Interviewer: The target is an arthropod protein-tyrosine sulfotransferase.

Target sequence: MWRMVRRYLPHAVVGAVMLVLIYRAHHPCQDAVQRPFRKHMTSDNTGALHNYDRNEPMIFIGGMPRSGTTLARAMLDAHPDIRCGEETRVVPRILQMRQQWKRSAKESLRLQEAGVTDEVLDEAIASFILDIVVNHGQPASRLCNKDPFTLKSATYLSKLFPNAKFLFMVRDGRATVHSIISRKVSVSY

Starting binder: MKTFREVRRLLKIKELEGILYLPTPLGGFDIWRDERNYELIVQVPLDSDPGAREEVARLLREAGLEFEVEEDKEYYFFWVPGVDPFAD

In silico complex, binder last:
């Protein structure tokens, strides 16, 4: 009764495996490191949905203690197309926690042993920062974050957010806009 | 006045991803260089290990550095005058 089914089943399995192998051979790039960033969604005042990802061209304002970043934030918030909002306080805290882990050989080893690789950790931190910055205030064409000490991590933030811009506040409220993608600058404040 | 190179050696200041920090058994604490006032600033989160403030103070004293401590809502700042951040 089942003799015909038994005879064809091995050939069907081999055929399916061959098709999977052929498919994988023709589509190797689908598993490459060029996956799109994770999409985030929010709604505006009209109820329309907007997507966000790590390509968001965010502005980060910062500087050393007592460098006048509050005034710069207020000036940018006055622009009709820009929203900075209040200091989040949690964005610099997650960045500091990550720095503590990376500075410790013991903690770094424990993270790797747990499978929390740099790739896993960076994606989680990027998602955390993105969701906070996008959703803690009103929607705008250009989003801004003003947590002053976040700029210590500008090199790392440029890795997380390739289109980020950095506004470094210097003496007398003067500011310089930098993109560090084209040049790594070791600027100690 | 001391040079930053001297202070870096005394405190064993390290750098990771462009961030200068003071290594301690209780964690690494970020350092700012204030070129305007010839100062270093050690920034210690208030939610660090409970002993962190005293450990940073101890390290600065052992290095022969004078300092003033300021606290805001989230951090201690150790203001270390008499350091030339340009001199290496």

None of these binders has been made or tested, so all structures and binding effects are predictions.

What does p.Gly27Ala do in the binder?

Designer: It is predicted to impair binding severely. Gly27 sits in the third strand, just grazing the target's Gln100, and with alanine the binder has no reliable placement. Glycine may allow a backbone shape or close approach that even a methyl group prevents, so it stays.

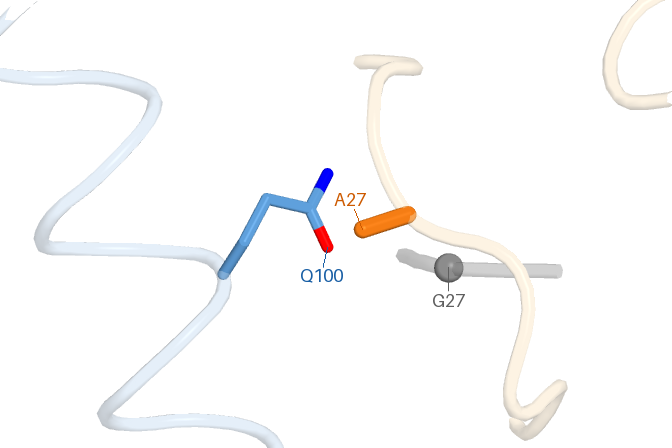
The p.Gly27Ala mutant is laid onto the earlier pose near target Gln100, with the old residue gray, the new one orange and the target's residues blue. Dashes in these pictures mark polar contacts in a single prediction; the text counts only contacts that most of the models share.

Interviewer: What about p.Trp32Tyr, along the same strand?

Designer: That is predicted to destabilize the complex greatly. Trp32 lies against the target's Gly63, Met64, Pro65, Phe149, Lys152 and Tyr189, whereas the mutant finds no convincing fit. Tyrosine's smaller ring probably cannot cover this broad patch, and tryptophan is kept.

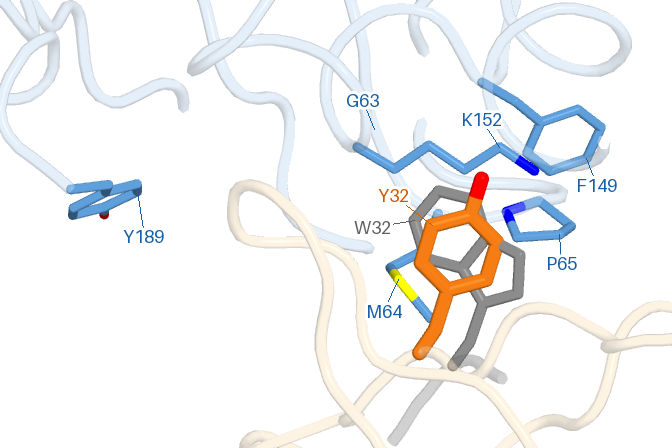
The p.Trp32Tyr site is shown with target Gly63, Met64, Pro65, Phe149, Lys152 and Tyr189.

Interviewer: And the same exchange in the sixth strand, p.Trp79Tyr?

Designer: This one is predicted to improve binding. Trp79 rests against the target's Pro65 and Arg66. Tyr79 gives up the proline contact but stays against Arg66 and hydrogen-bonds to it, while the binder's Trp32 gains contact with target Phe168. A single six-membered ring may suit this spot better, though this mutant cannot separate shape from hydrogen bonding. It becomes the best design so far.

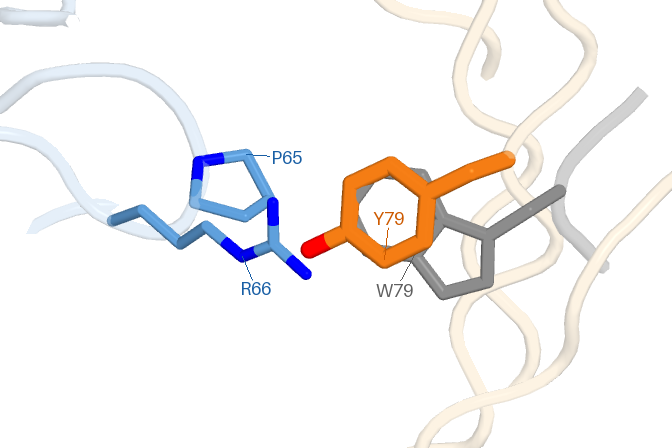
The p.Trp79Tyr substitution appears beside target Pro65 and Arg66.

Interviewer: With Tyr79 in place, how does p.Phe29Tyr fare?

Designer: Predicted binding is essentially unchanged. Phe29, in the third strand, only brushes the target's Arg103, and tyrosine adds an equally faint contact with Gln100. Elsewhere, the binder's Arg36 loses its hydrogen bond to the backbone of target Arg171. The added hydroxyl seems to find no useful partner and is not adopted.

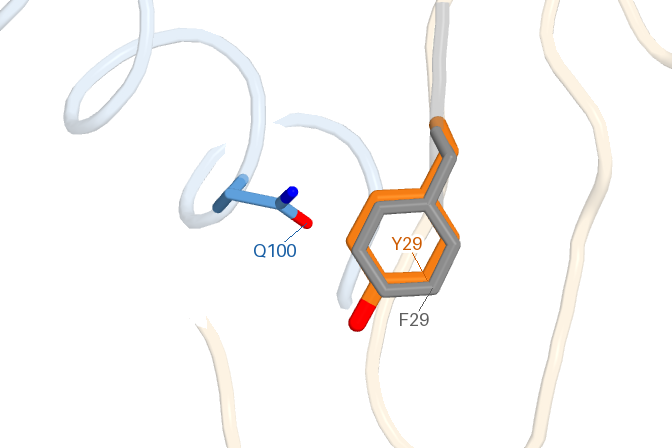
The p.Phe29Tyr site is drawn with target Gln100.

Interviewer: What happens with p.Arg33Pro?

Designer: It is predicted to impair binding. Either residue makes only marginal contact with the target's Met64 from the third strand. However, the hydrogen bonds from the binder's Ile31 backbone to target Lys152 and from its Arg36 to the target's Arg171 backbone disappear, although binder Asp30 gains a salt bridge with Lys152. Proline lacks an amide hydrogen and restricts the backbone, so it may distort the strand. Arg33 remains.

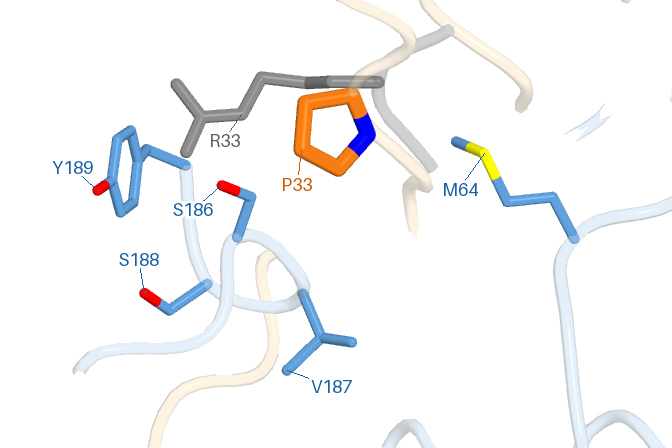
The p.Arg33Pro substitution is shown with target Met64, Ser186, Val187, Ser188 and Tyr189.

Interviewer: How about p.Asp30Ala?

Designer: The substitution is predicted to destabilize the complex sharply. Asp30, also in the third strand, forms a salt bridge with the target's Arg103 and lies against Lys152. With alanine, no dependable bound arrangement emerges. A carboxylate appears well matched to these basic neighbours, so it is retained.

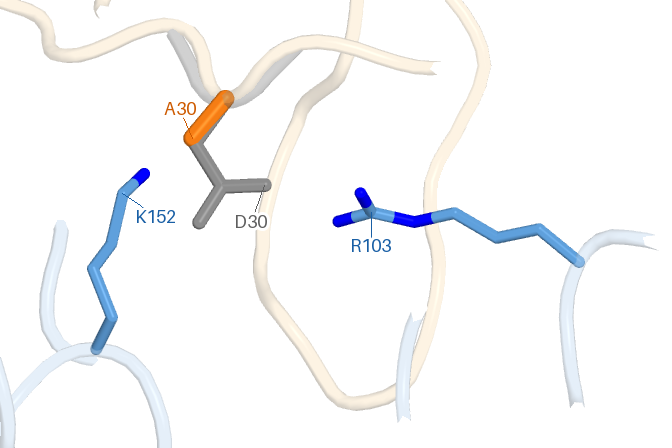
The p.Asp30Ala mutant is overlaid on the earlier pose beside target Arg103 and Lys152.

Interviewer: What does p.Glu17Arg do?

Designer: It is predicted to impair binding greatly and is dropped. Glu17 reaches from a loop to form a salt bridge with the target's Arg98, while the mutant cannot be positioned with confidence. Losing that pairing is a likely cause, and repulsion between the arginines could add to it.

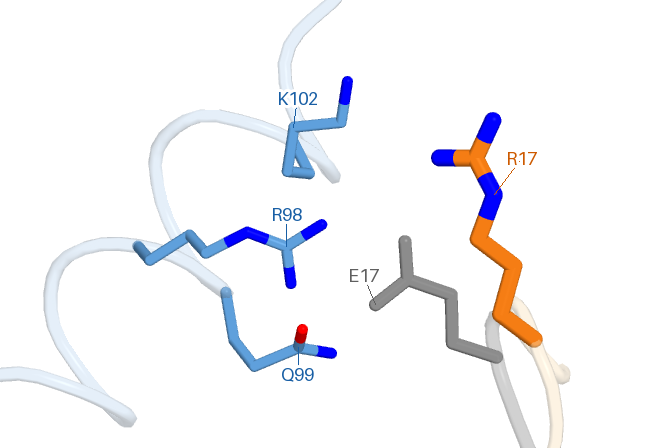
The p.Glu17Arg mutant is laid onto the earlier pose near target Arg98, Gln99 and Lys102.

Interviewer: And a neutral residue there, p.Glu17Ser?

Designer: Serine, too, is predicted to destabilize the complex severely, again leaving the binding geometry uncertain. It brings no positive charge, so repulsion alone cannot explain both mutants. What they share is the missing carboxylate for target Arg98, which suggests that the salt bridge itself matters. Glu17 stays.

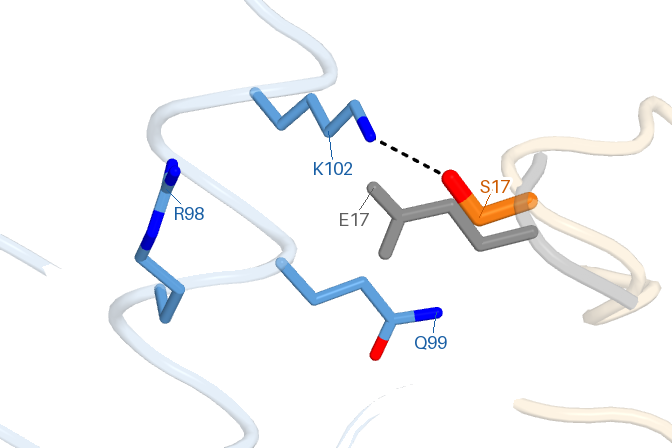
The p.Glu17Ser site appears with target Arg98, Gln99 and Lys102.

Interviewer: What comes of p.Asp72Glu?

Designer: It is predicted to stabilize the complex. Asp72, in the fifth strand, has no lasting contact with the target, but glutamate hydrogen-bonds to the backbone of target Arg66. Its extra methylene presumably supplies the reach. The binder's neighbouring Lys73 also gains a salt bridge with target Glu87 and contact with Pro148. In exchange, binder Arg36 loses its bond to the target's Arg171 backbone, and binder Gln43 leaves target Phe149. Glu72 joins Tyr79 in the best design so far.

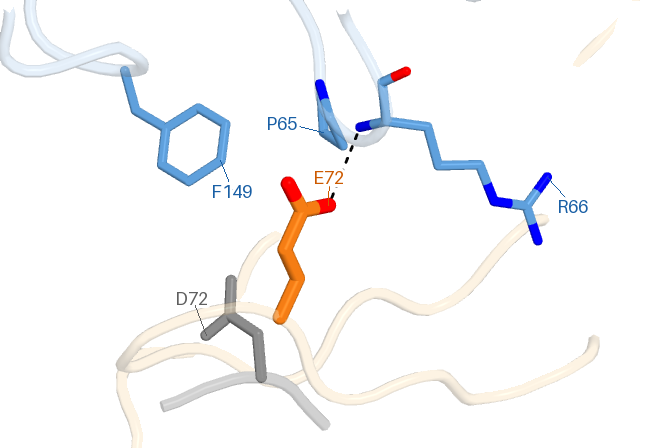
The p.Asp72Glu substitution is drawn with target Pro65, Arg66 and Phe149.

Interviewer: On that same strand, what about p.Glu70Gln?

Designer: This change is predicted to impair binding heavily. Glu70 forms a salt bridge with the target's Arg66, and the glutamine mutant has no trustworthy placement. Glutamine is nearly the same size but neutral, so the charge is probably what counts. Glu70 is kept.

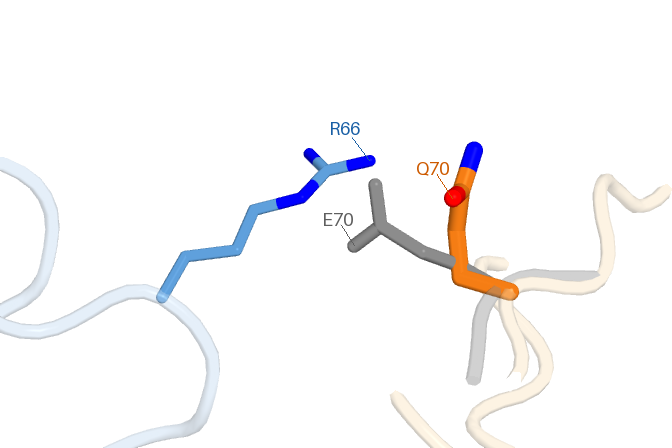
The p.Glu70Gln mutant is superimposed on the earlier pose beside target Arg66.

Interviewer: How does p.Leu16Tyr compare with the best design so far?

Designer: It is predicted to destabilize the complex. Both side chains lie against the target's Lys102 and Arg103 from the first strand, but with tyrosine the binder's Gly28 backbone loses its hydrogen bond to Arg103. The bulkier ring may nudge that arginine out of position, and leucine stays.

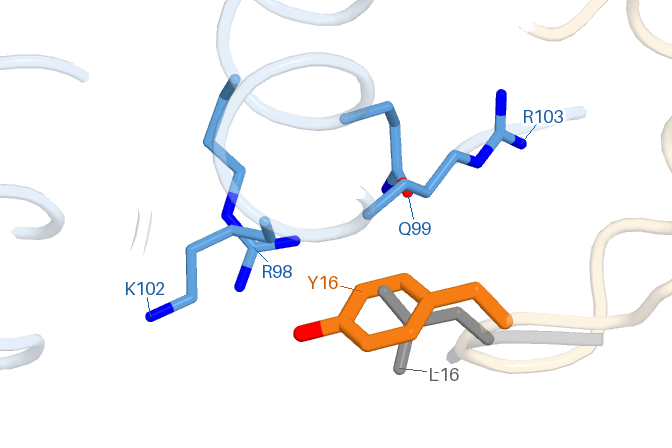
The p.Leu16Tyr site is shown with target Arg98, Gln99, Lys102 and Arg103.

Interviewer: And p.Glu54Ala, in the second helix?

Designer: Binding is predicted to stay about the same. Neither glutamate nor alanine makes persistent contact with the target, which probably explains why this charge is dispensable. The substitution is not carried forward.

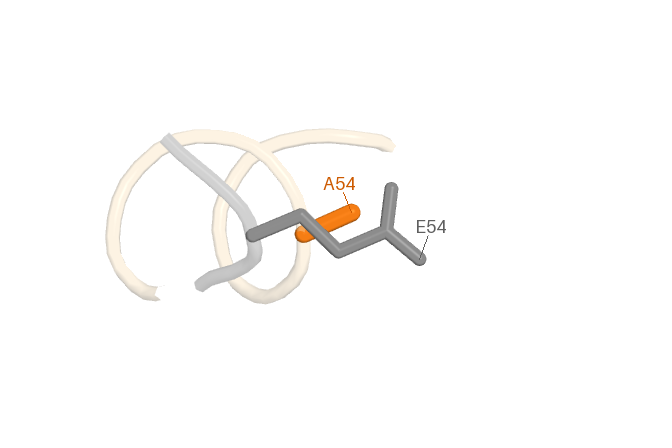
The p.Glu54Ala site has no target residue close enough to be drawn.

Interviewer: Returning to position 79, what does p.Tyr79His do?

Designer: Histidine is predicted to impair binding severely. Tyr79 lies against the target's Arg66 and hydrogen-bonds to it, whereas the mutant yields no credible bound structure. Histidine can form hydrogen bonds too, but its smaller, more polar ring may offer the arginine a poorer surface. Tyrosine remains.

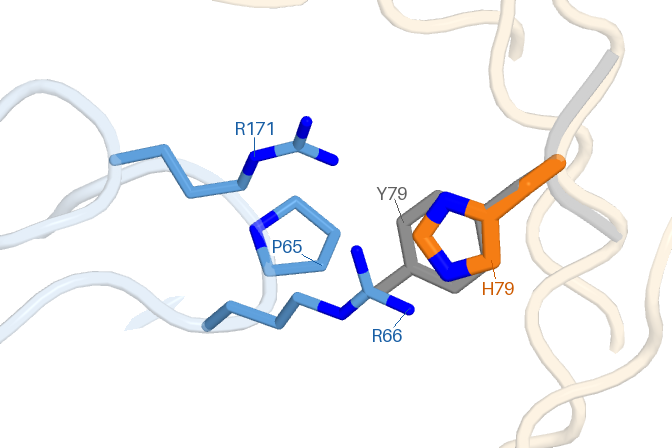
The p.Tyr79His mutant is laid onto the earlier pose with target Pro65, Arg66 and Arg171.

Interviewer: What about p.Tyr79Phe?

Designer: The predicted stability of the complex hardly changes. Phe79 loses the hydrogen bond but rests against the target's Pro65 and Arg66. Salt bridges from the binder's Asp34 and Glu39 to target Arg171, and from its Arg36 to target Asp172, also go. Taken together, the variants at position 79 suggest that the six-membered ring matters more than the hydroxyl. With no clear gain, Tyr79 stays.

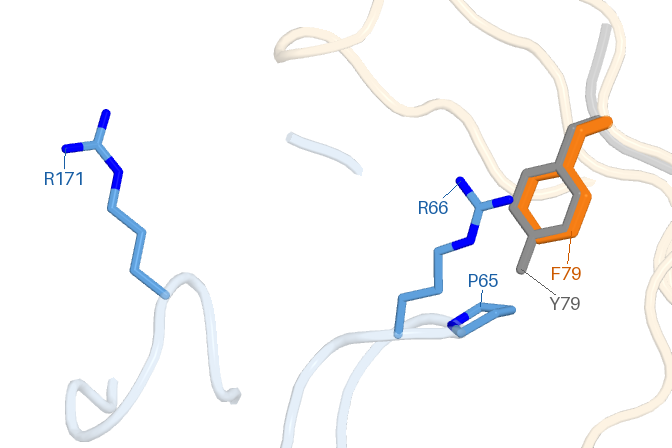
The p.Tyr79Phe substitution appears with target Pro65, Arg66 and Arg171.

Interviewer: How does p.Phe86Glu turn out?

Designer: It is predicted to have little effect on binding. This loop position has no steady contact with the target as either residue, which may be why so large a chemical change is tolerated. Elsewhere, binder Tyr79 gains contact with target Pro65, and binder Arg36 loses its salt bridge to target Asp172. Phe86 is retained.

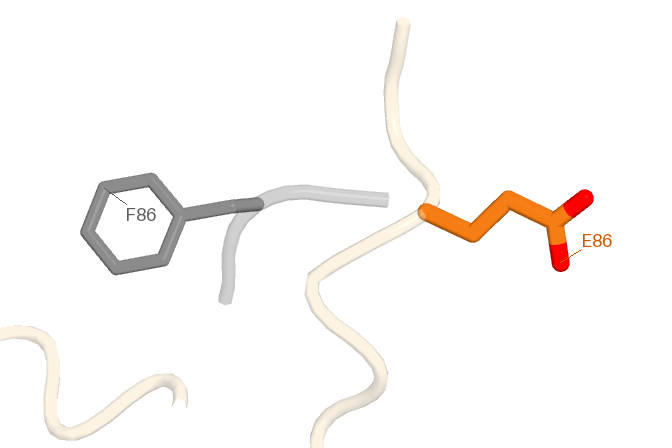
For p.Phe86Glu, the old binder is laid onto the new pose, with no target residue near enough to draw.

Interviewer: What is the effect of p.Asn37Gln?

Designer: The complex is predicted to be about as stable as before. Both amides merely skim the target's Arg171 from a loop. The binder's Tyr75 settles against target Gln96 and hydrogen-bonds to it, while binder Arg36 loses its salt bridge with target Asp172. A longer neutral side chain seems acceptable, but it is not adopted.

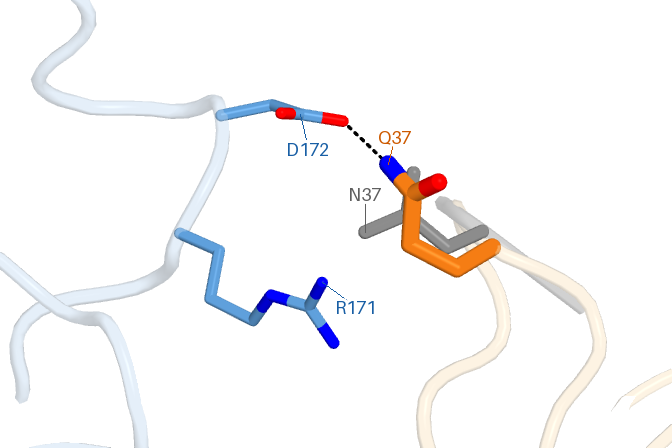
The p.Asn37Gln site is drawn with target Arg171 and Asp172.

Interviewer: And p.Asn37Asp?

Designer: That is predicted to destabilize the complex greatly. Asn37 has only a glancing contact with the target's Arg171, yet aspartate leaves the binder without a reliable fit, so the contacts do not explain the result. Possibly another negative charge is unwelcome near target Asp172, where the binder's Asp34 and Glu39 already pair with Arg171. Asn37 stays.

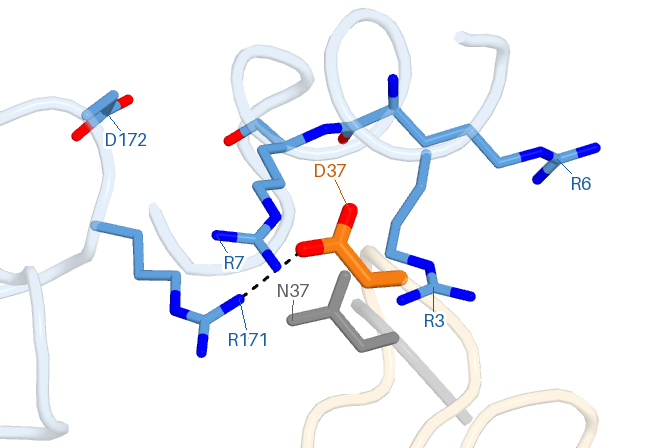
The p.Asn37Asp substitution is shown with target Arg3, Arg6, Arg7, Arg171 and Asp172.

Interviewer: Which design is best overall?

Designer: The one carrying p.Asp72Glu+p.Trp79Tyr. Together these substitutions are predicted to improve binding greatly over the start, and the interface is modelled with confidence.

Final binder: MKTFREVRRLLKIKELEGILYLPTPLGGFDIWRDERNYELIVQVPLDSDPGAREEVARLLREAGLEFEVEEEKEYYFFYVPGVDPFAD

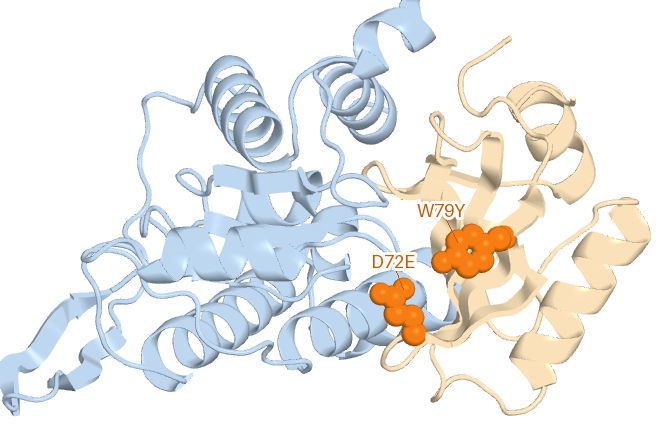
The whole final complex shows the target in pale blue and the binder in pale orange, with the side chains from p.Asp72Glu+p.Trp79Tyr as orange spheres.

Interviewer: What does this target want from a binder?

Designer: The predictions favor acidic side chains placed against particular target arginines: Glu17 with Arg98, Asp30 with Arg103 and Glu70 with Arg66. At binder position 72 they prefer glutamate, long enough to reach the Arg66 backbone. They also favor aromatic rings sized to their sites, with tryptophan at 32 covering the target's Met64, Pro65 and Phe149, and tyrosine or phenylalanine at 79 against Arg66.

They argue against neutralizing those salt-bridging acids, adding a side chain at Gly27, or placing tyrosine at 16 or 32, proline at 33 or histidine at 79. Negative charge is not favored everywhere, since binder position 37 accepts either neutral amide but not aspartate. The substitutions at 29, 54 and 86, which have little or no contact with the target, leave predicted binding much as it is.